Scientist: The target is the endolytic peptidoglycan transglycosylase RlpA from Hyphomicrobiales.

Target sequence: MGHRLNAAAAMIAASLAFTFSTGTASAQCGAASWYALTSKTASGERMNPAAMTAAHRSLPFGTKIKVVNKANGKSVVVRINDRGPFAKGRVLDLSKAAAQQLGFIRSGHTPVCIDRLS

Starting nanobody, numbered sequentially: EVQLLESGGGEVQPGGSLRLSCAASGFTESSASMSWYRQAPGKQREWVSEIASEGSTYMAESVKGRFTISRDNAKNTLYLQMSSLRAEDTAVYYCAKEDEGGRGGAVAHWGQGTLVTVKP

Computed backbone of the complex, before any changes:
Amino acid sequence: MGHRLNAAAAMIAASLAFTFSTGTASAQCGAASWYALTSKTASGERMNPAAMTAAHRSLPFGTKIKVVNKANGKSVVVRINDRGPFAKGRVLDLSKAAAQQLGFIRSGHTPVCIDRLS
Amino acid sequence: EVQLLESGGGEVQPGGSLRLSCAASGFTESSASMSWYRQAPGKQREWVSEIASEGSTYMAESVKGRFTISRDNAKNTLYLQMSSLRAEDTAVYYCAKEDEGGRGGAVAHWGQGTLVTVKP
């Protein structure tokens, strides 16, 4: 934002929130699960369960998001490299490494909220 | 019926080595992704390592460089070679057959576990 103050900004600019939305997307909340399928992901990368990655229905590949596990307050940052989940109520499927750091490997599912960082 | 039986656990000094085995029956191990997990007393079960059906191997960061996963197809057996063992590696180690179809976060089958104790 090197910005120039778009000072004027003042103005009405109503210039919209979307720009000083500092890279935040709307927070999205829902269930997350994890997965171990090591085939090629939708981005073309091979799924690596040790990498900090996730599947999301629509965020661009390469997007980084912060994921908060609402059940325990833990959080991680992951990069989107795959599509899905497509099951009702699920918003994110995480790599094993991410699920391990969020603390829900054994339960398999947890409520999360996500925020886009980039 | 799928069965997984771990063996090779025991006591070892810090810096020592052990090899864990997981004998499988009821399916061919090389047709599935297979993993090792561990659970220390009072802790959540955590993923340790995985070998995919096509042979690629993966390690959790905490054991990378110290543990190696492999399989012997002729014996239908999965191995975990552990070296440079530390006290924090003390846990019950479980062999697992992964769920091949799902994004459900589920292990399809677990073994009964074998205890590894690294003396303080």

Every structure and effect on binding here comes from computation rather than experiment.

What happens with E50W and R103K in the nanobody?

Colleague: This mutant is predicted to bind much more weakly. In the starting binder, our template, Glu50 in CDR2 forms a salt bridge with target Lys96. Arg103 in CDR3 pairs with the target's Asp82 and Asp93, lies against its Tyr35 and hydrogen-bonds to its Arg83 backbone. Tryptophan removes a charge and lysine lacks arginine's broad hydrogen-bonding head, but the mutant cannot be placed reliably, and either could be responsible.

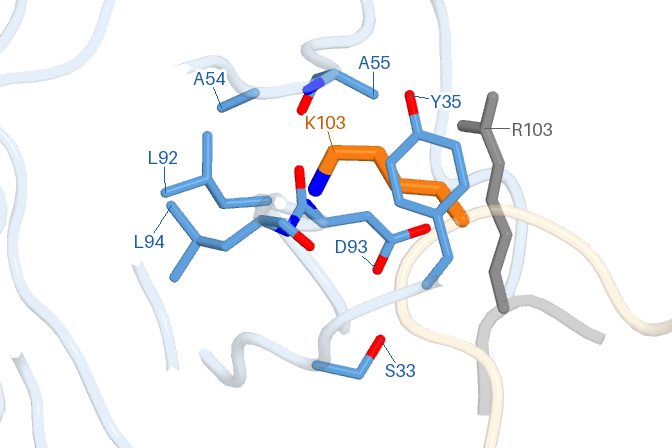
R103K on the template's pose, with the old side chain gray, the new one orange and target residues, including Tyr35 and Asp93, blue. Throughout, dashed lines are the polar contacts of just the one model drawn; the text counts only contacts that most of the models share.

Scientist: What about M59L with A106Y?

Colleague: That is expected to be a much stronger binder, and it becomes the template. Before and after, position 59 in CDR2 only grazes target Ala50, as position 106 in CDR3 does target Trp34. These contacts don't explain the gain, and neither mutation can be credited alone.

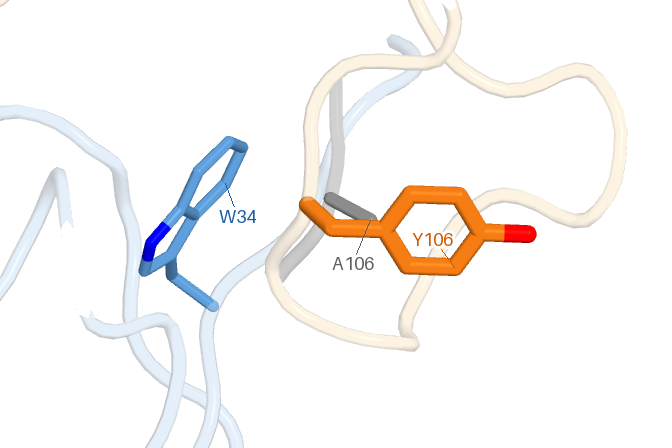
A106Y beside target Trp34.

Scientist: And L59I together with G104E?

Colleague: The pair is predicted to be strongly deleterious. Ile59 stays marginal to target Ala50, while Glu104 in CDR3 keeps glycine's backbone hydrogen bond to target His109 and adds a salt bridge with target Arg90. However, packing is lost between binder Arg103 and target Asp93, and between binder Arg45 and target Arg106. The new bridge may come at the expense of the surrounding fit.

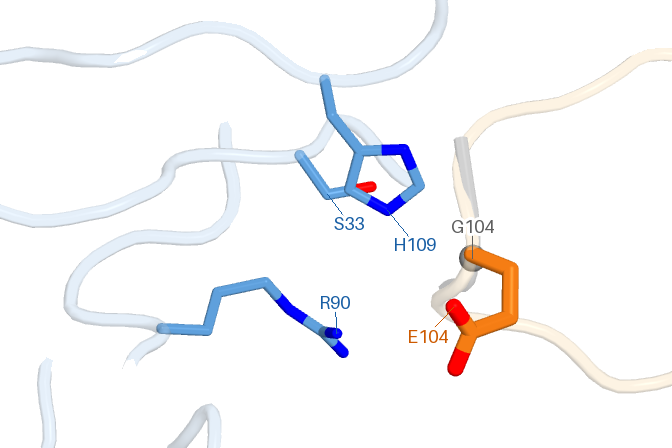
G104E with target Ser33, Arg90 and His109.

Scientist: How does E98W fare?

Colleague: Much weaker binding is predicted. Glu98 in CDR3 rests against target Ala36 and, like binder Glu50, forms a salt bridge with target Lys96. A bulky, neutral tryptophan cannot supply that charge, which may be why no dependable complex emerges.

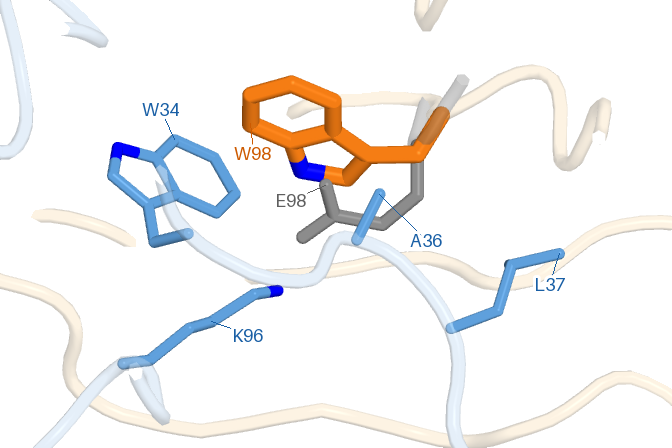
E98W on the template's pose, near target Ala36 and Lys96.

Scientist: What do D99S and R103N do together?

Colleague: They are expected to make a weaker binder. Position 99 in CDR3 skims target Ala36 and Leu37 either way. Asn103, short and neutral, holds no lasting contact, giving up arginine's interactions with target Ser33, Tyr35, Asp82, Arg83 and Asp93. Hydrogen bonds also disappear from binder Ser35 to target Lys96 and from binder Gly102 to target Ala36. Losing arginine is the likelier cause, though it isn't isolated.

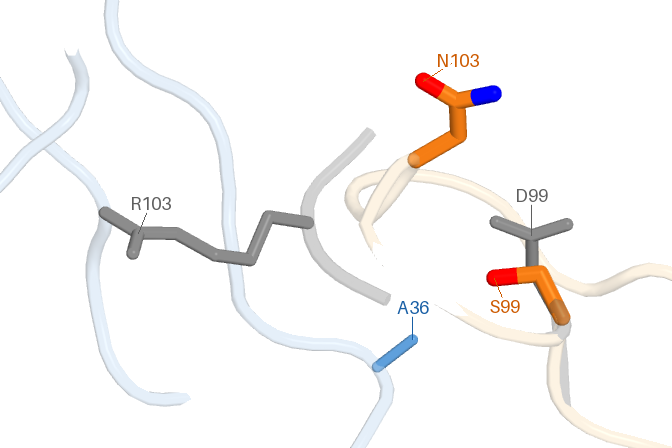
R103N and D99S near target Ala36, with the template laid onto the mutant's pose.

Scientist: Suppose we combine E50V and E54W.

Colleague: The mutant is predicted to bind far more weakly, and its placement is uncertain. Valine cannot reproduce Glu50's salt bridge to target Lys96, while Glu54, a CDR2 residue just brushing target Arg46, becomes large and neutral. Both remove an acid facing a basic residue, so both may contribute.

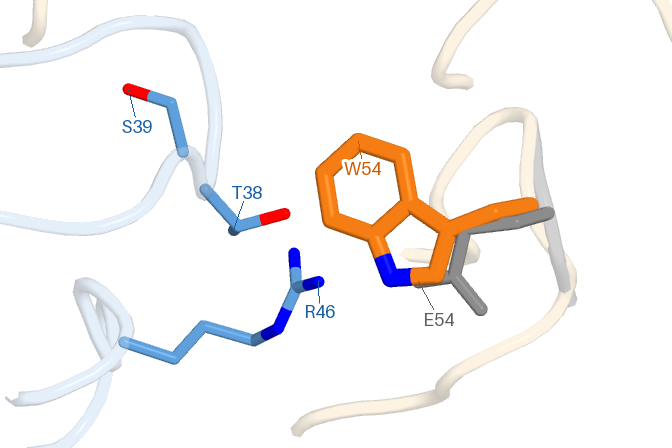
E54W on the template's pose, with target Thr38, Ser39 and Arg46.

Scientist: What about D99W alone?

Colleague: It is predicted to be highly deleterious. Asp99 has only glancing contact with target Ala36 and Leu37, and the mutant has no trustworthy bound structure, so contacts offer little explanation. Perhaps aspartate supports the shape of CDR3, or tryptophan is too large there.

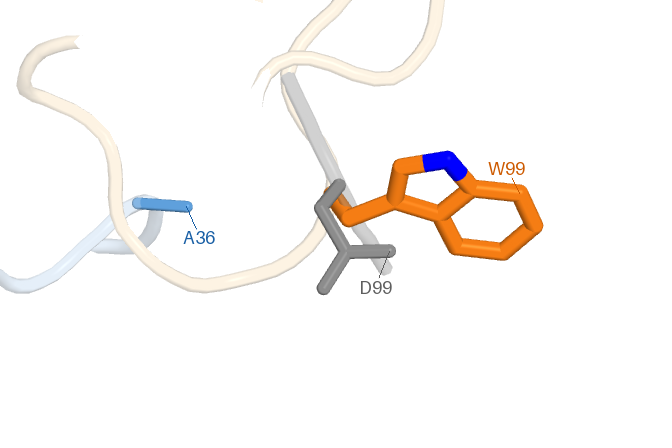
D99W on the template's pose, beside target Ala36.

Scientist: And E98F?

Colleague: A much weaker binder is expected, with no settled position on the target. Phenylalanine is smaller than tryptophan but equally unable to replace Glu98's salt bridge with target Lys96. An aromatic ring seems a poor substitute for that acid.

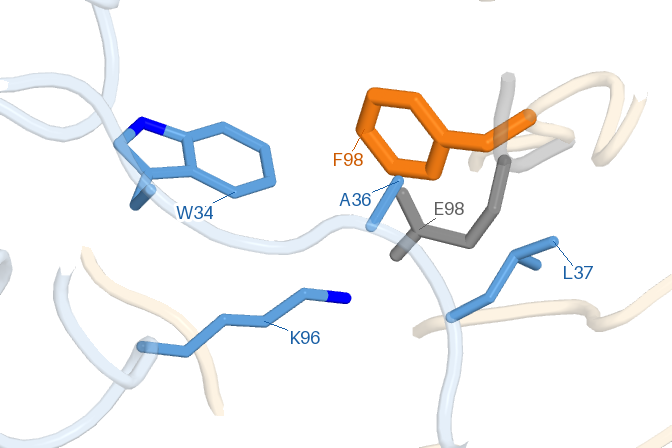
E98F on the template's pose, with target Trp34, Ala36, Leu37 and Lys96.

Scientist: What does G105Y do?

Colleague: This mutant is predicted to bind much more weakly. Gly105 in CDR3 hydrogen-bonds to target Trp34, backbone to backbone. The mutant's arrangement is unresolved, but such a close approach may depend on glycine's small size or its unusual range of backbone angles.

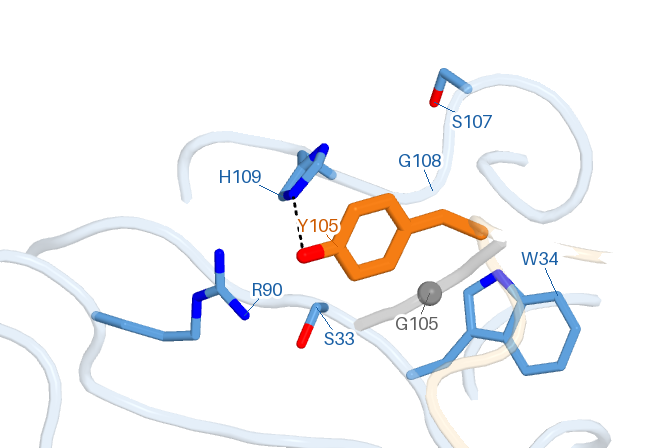
G105Y among target Ser33, Trp34, Arg90 and His109.

Scientist: And next door, G104S?

Colleague: That is predicted to be beneficial, and it joins the template. Ser104 retains the backbone hydrogen bond to target His109, and binder Gly102 gains one to the backbone of target Leu37. Since serine adds no contact of its own, it may help by steadying the loop in a suitable shape.

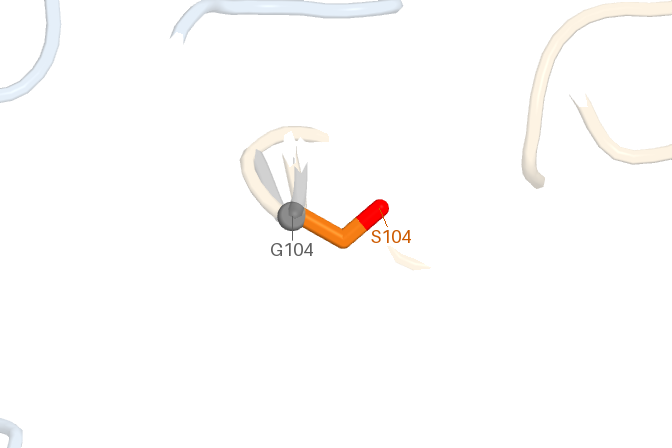
G104S, with no target residue close enough to be drawn.

Scientist: How does E50S compare with that template?

Colleague: It is expected to be a far weaker binder, and no convincing complex is found. This isolates position 50. Serine is small, so crowding is unlikely, and the simplest reading is that the salt bridge to target Lys96 matters. That also fits the mutants carrying tryptophan or valine here.

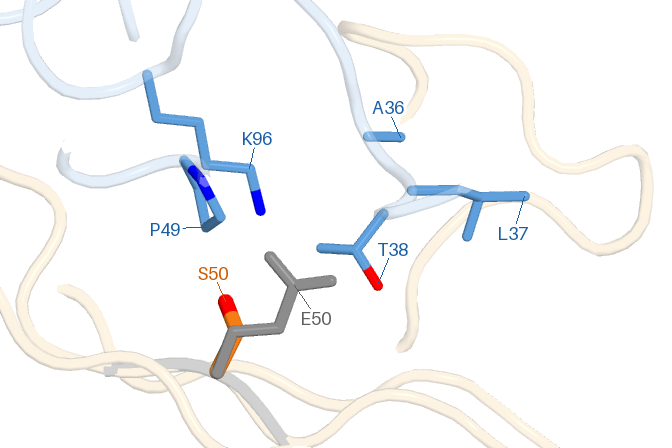
E50S on the template's pose, near target Thr38, Pro49 and Lys96.

Scientist: What about S35W with E50V?

Colleague: Together they are predicted to be strongly deleterious. Ser35 in CDR1 hydrogen-bonds to the same target Lys96 that binder Glu50 pairs with. The binding geometry becomes uncertain, but swapping these polar partners for hydrophobic ones would plausibly leave the lysine's charge poorly satisfied.

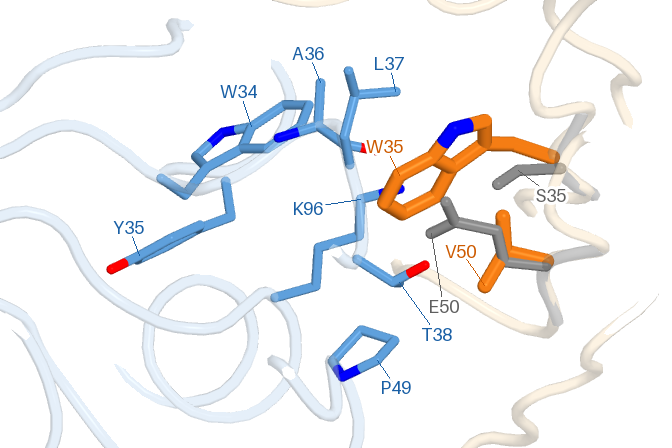
E50V and S35W on the template's pose, with target Trp34, Leu37 and Lys96.

Scientist: And D99V plus G105S?

Colleague: Binding is predicted to be much weaker, with no reliable placement. In the template, Asp99 lies at the fringe of target Ala36 and Leu37, while Gly105 bonds to the backbone of target Trp34. Even serine might disturb that approach, though valine at 99 could also be at fault.

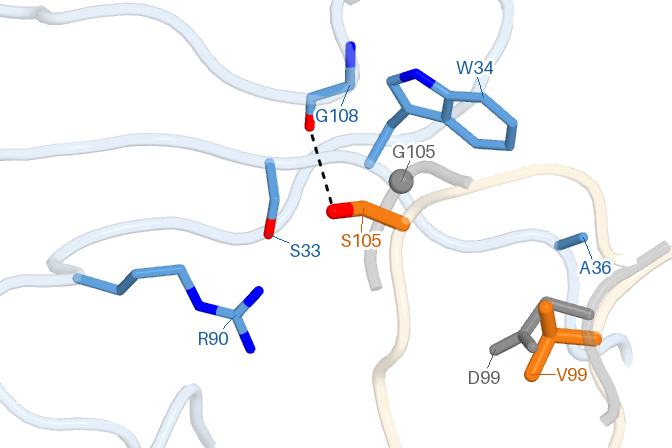
G105S and D99V with target Ser33, Trp34 and Ala36.

Scientist: What comes of S33I and Y58H?

Colleague: The prediction is a much weaker binder whose orientation is unclear. The binder's Ser33, in CDR1, hardly reaches target Leu37, whereas Tyr58 in CDR2 lies against target Thr38, Asn48 and Pro49. Histidine may cover that patch less well, or isoleucine may crowd its neighbours; the two effects cannot be separated.

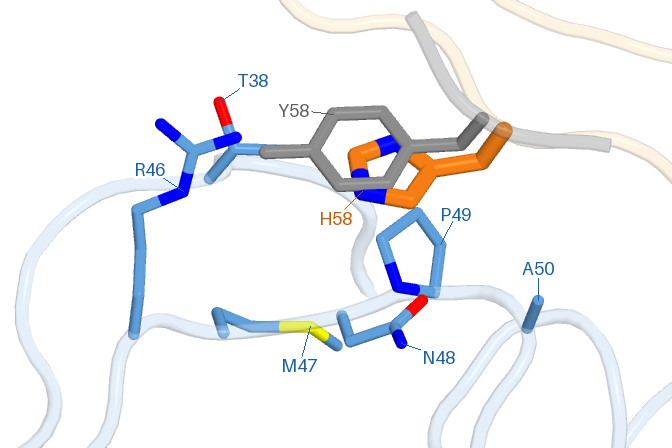
Y58H with target Thr38, Arg46, Asn48 and Pro49.

Scientist: What does E54D do?

Colleague: It is predicted to bind more tightly, and it is carried into the template. Glu54 only brushes target Thr38 and Arg46, but Asp54 forms a salt bridge with that arginine. Binder Ser56 and Tyr58 also gain hydrogen bonds to it. The charge is unchanged, so the shorter side chain probably holds the arginine where its CDR2 neighbours can reach it.

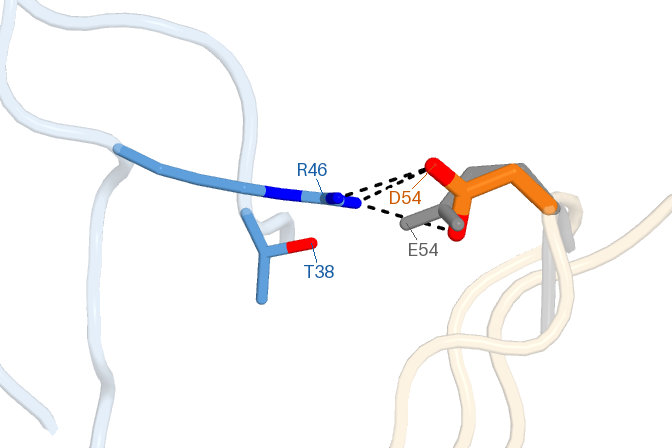
E54D with target Thr38 and Arg46.

Scientist: How about G105T with Y106S?

Colleague: That combination is predicted to be highly deleterious. Thr105 packs against target Ser33, but glycine's backbone bond to target Trp34 is gone, as is the backbone bond from binder Arg103 to target Ser33. Tyr106 lightly touches target Trp34, Ala36 and His109, and Ser106 grazes only the tryptophan. The new packing apparently fails to repay these losses.

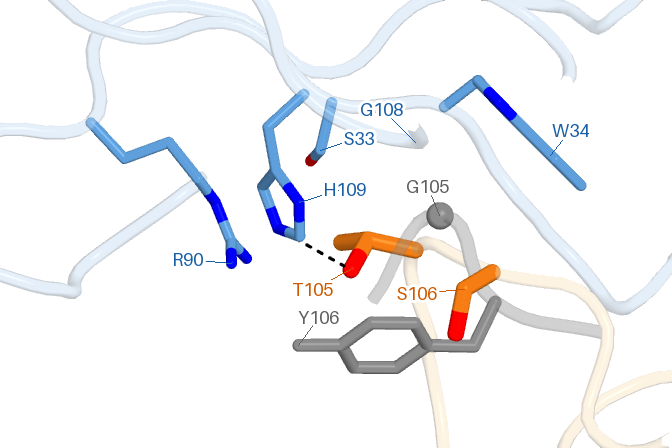
G105T and Y106S with target Ser33, Trp34 and His109.

Scientist: And S33A paired with G105S?

Colleague: The mutant is expected to be a far weaker binder, and its complex is poorly defined. Binder Ser33 has little contact with target Leu37 to lose, so suspicion falls on Gly105 and its bond to target Trp34. That fits the other mutants at 105, although serine there is never seen alone.

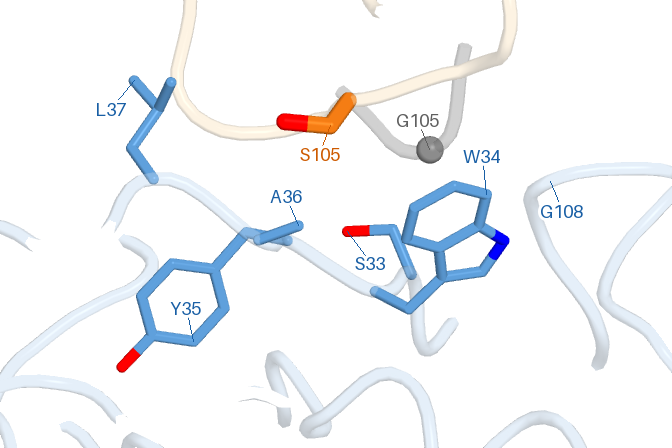
G105S with target Ser33, Trp34, Tyr35 and Ala36.

Scientist: What about S56D and G105V?

Colleague: They are predicted to weaken binding greatly, leaving no clear bound arrangement. Ser56 hydrogen-bonds to target Arg46, and aspartate might in principle suit that partner. Any such benefit could be masked by branched valine disrupting the backbone pairing with target Trp34, so the effect of S56D itself is unknown.

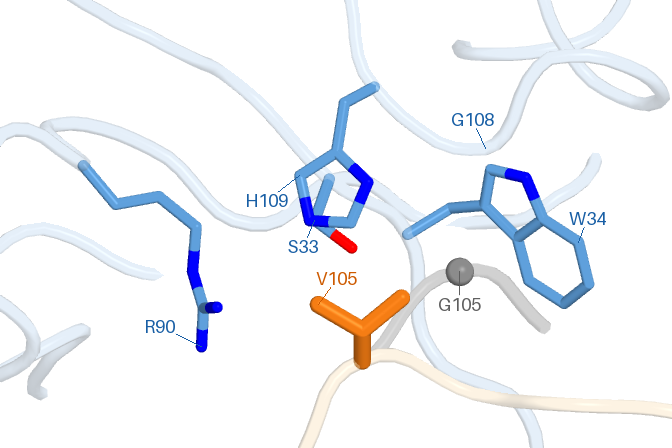
G105V on the template's pose, near target Ser33, Trp34 and Gly108.

Scientist: And E98P?

Colleague: It is predicted to bind much more weakly, and its contacts can't be assigned. Glu98 sits against target Ala36 and pairs with target Lys96. Proline may distort the loop, but it shares the loss of charge with tryptophan and phenylalanine, making the missing salt bridge the likely common cause.

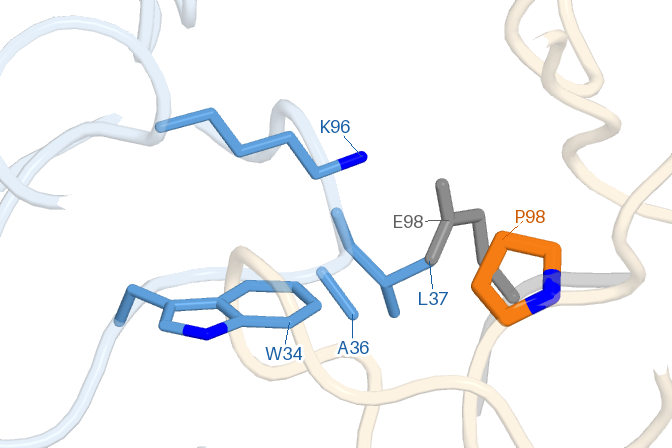
E98P on the template's pose, with target Ala36 and Lys96.

Scientist: Which design comes out best overall?

Colleague: The one carrying E54D, M59L, G104S and A106Y. It is predicted to bind much more tightly than the start, with a confidently modelled interface.

Its sequence is: EVQLLESGGGEVQPGGSLRLSCAASGFTESSASMSWYRQAPGKQREWVSEIASDGSTYLAESVKGRFTISRDNAKNTLYLQMSSLRAEDTAVYYCAKEDEGGRSGYVAHWGQGTLVTVKP

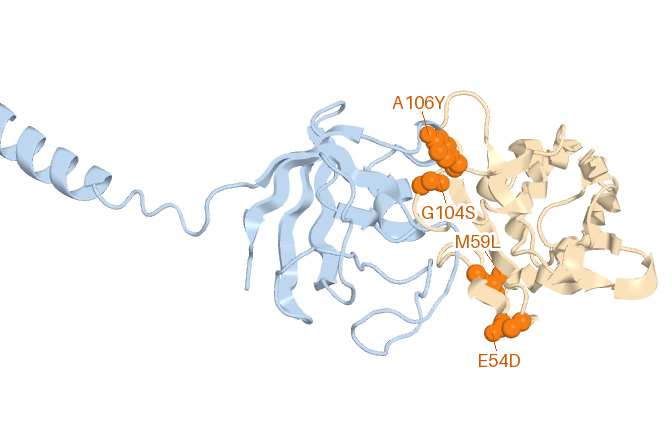
The whole final complex, with the target pale blue, the binder pale orange and side chains that differ from the start as orange spheres.

Scientist: So what does this target want from a binder?

Colleague: The predictions favor acids at binder positions 50 and 98 around target Lys96, which also hydrogen-bonds to the binder's framework Tyr37 and packs against its Trp47. In CDR2, they favor the short acid Asp54 facing target Arg46, supported by the hydroxyl-bearing Ser56 and Tyr58, with the tyrosine also covering target Thr38, Asn48 and Pro49.

In CDR3, they favor Arg103 against target Tyr35, Asp82 and Asp93, although its replacements always come with another mutation. Around it, binder Gly102, Ser104 and Gly105 supply backbone hydrogen bonds, with serine preferred at 104 and glycine at 105. Binder Leu59 and Tyr106 are favored as a pair, for reasons the contacts leave open.

The predictions argue against removing the acids around target Lys96, adding a side chain at binder position 105, putting tryptophan at 99, or gaining a new contact at the cost of established packing and backbone bonds.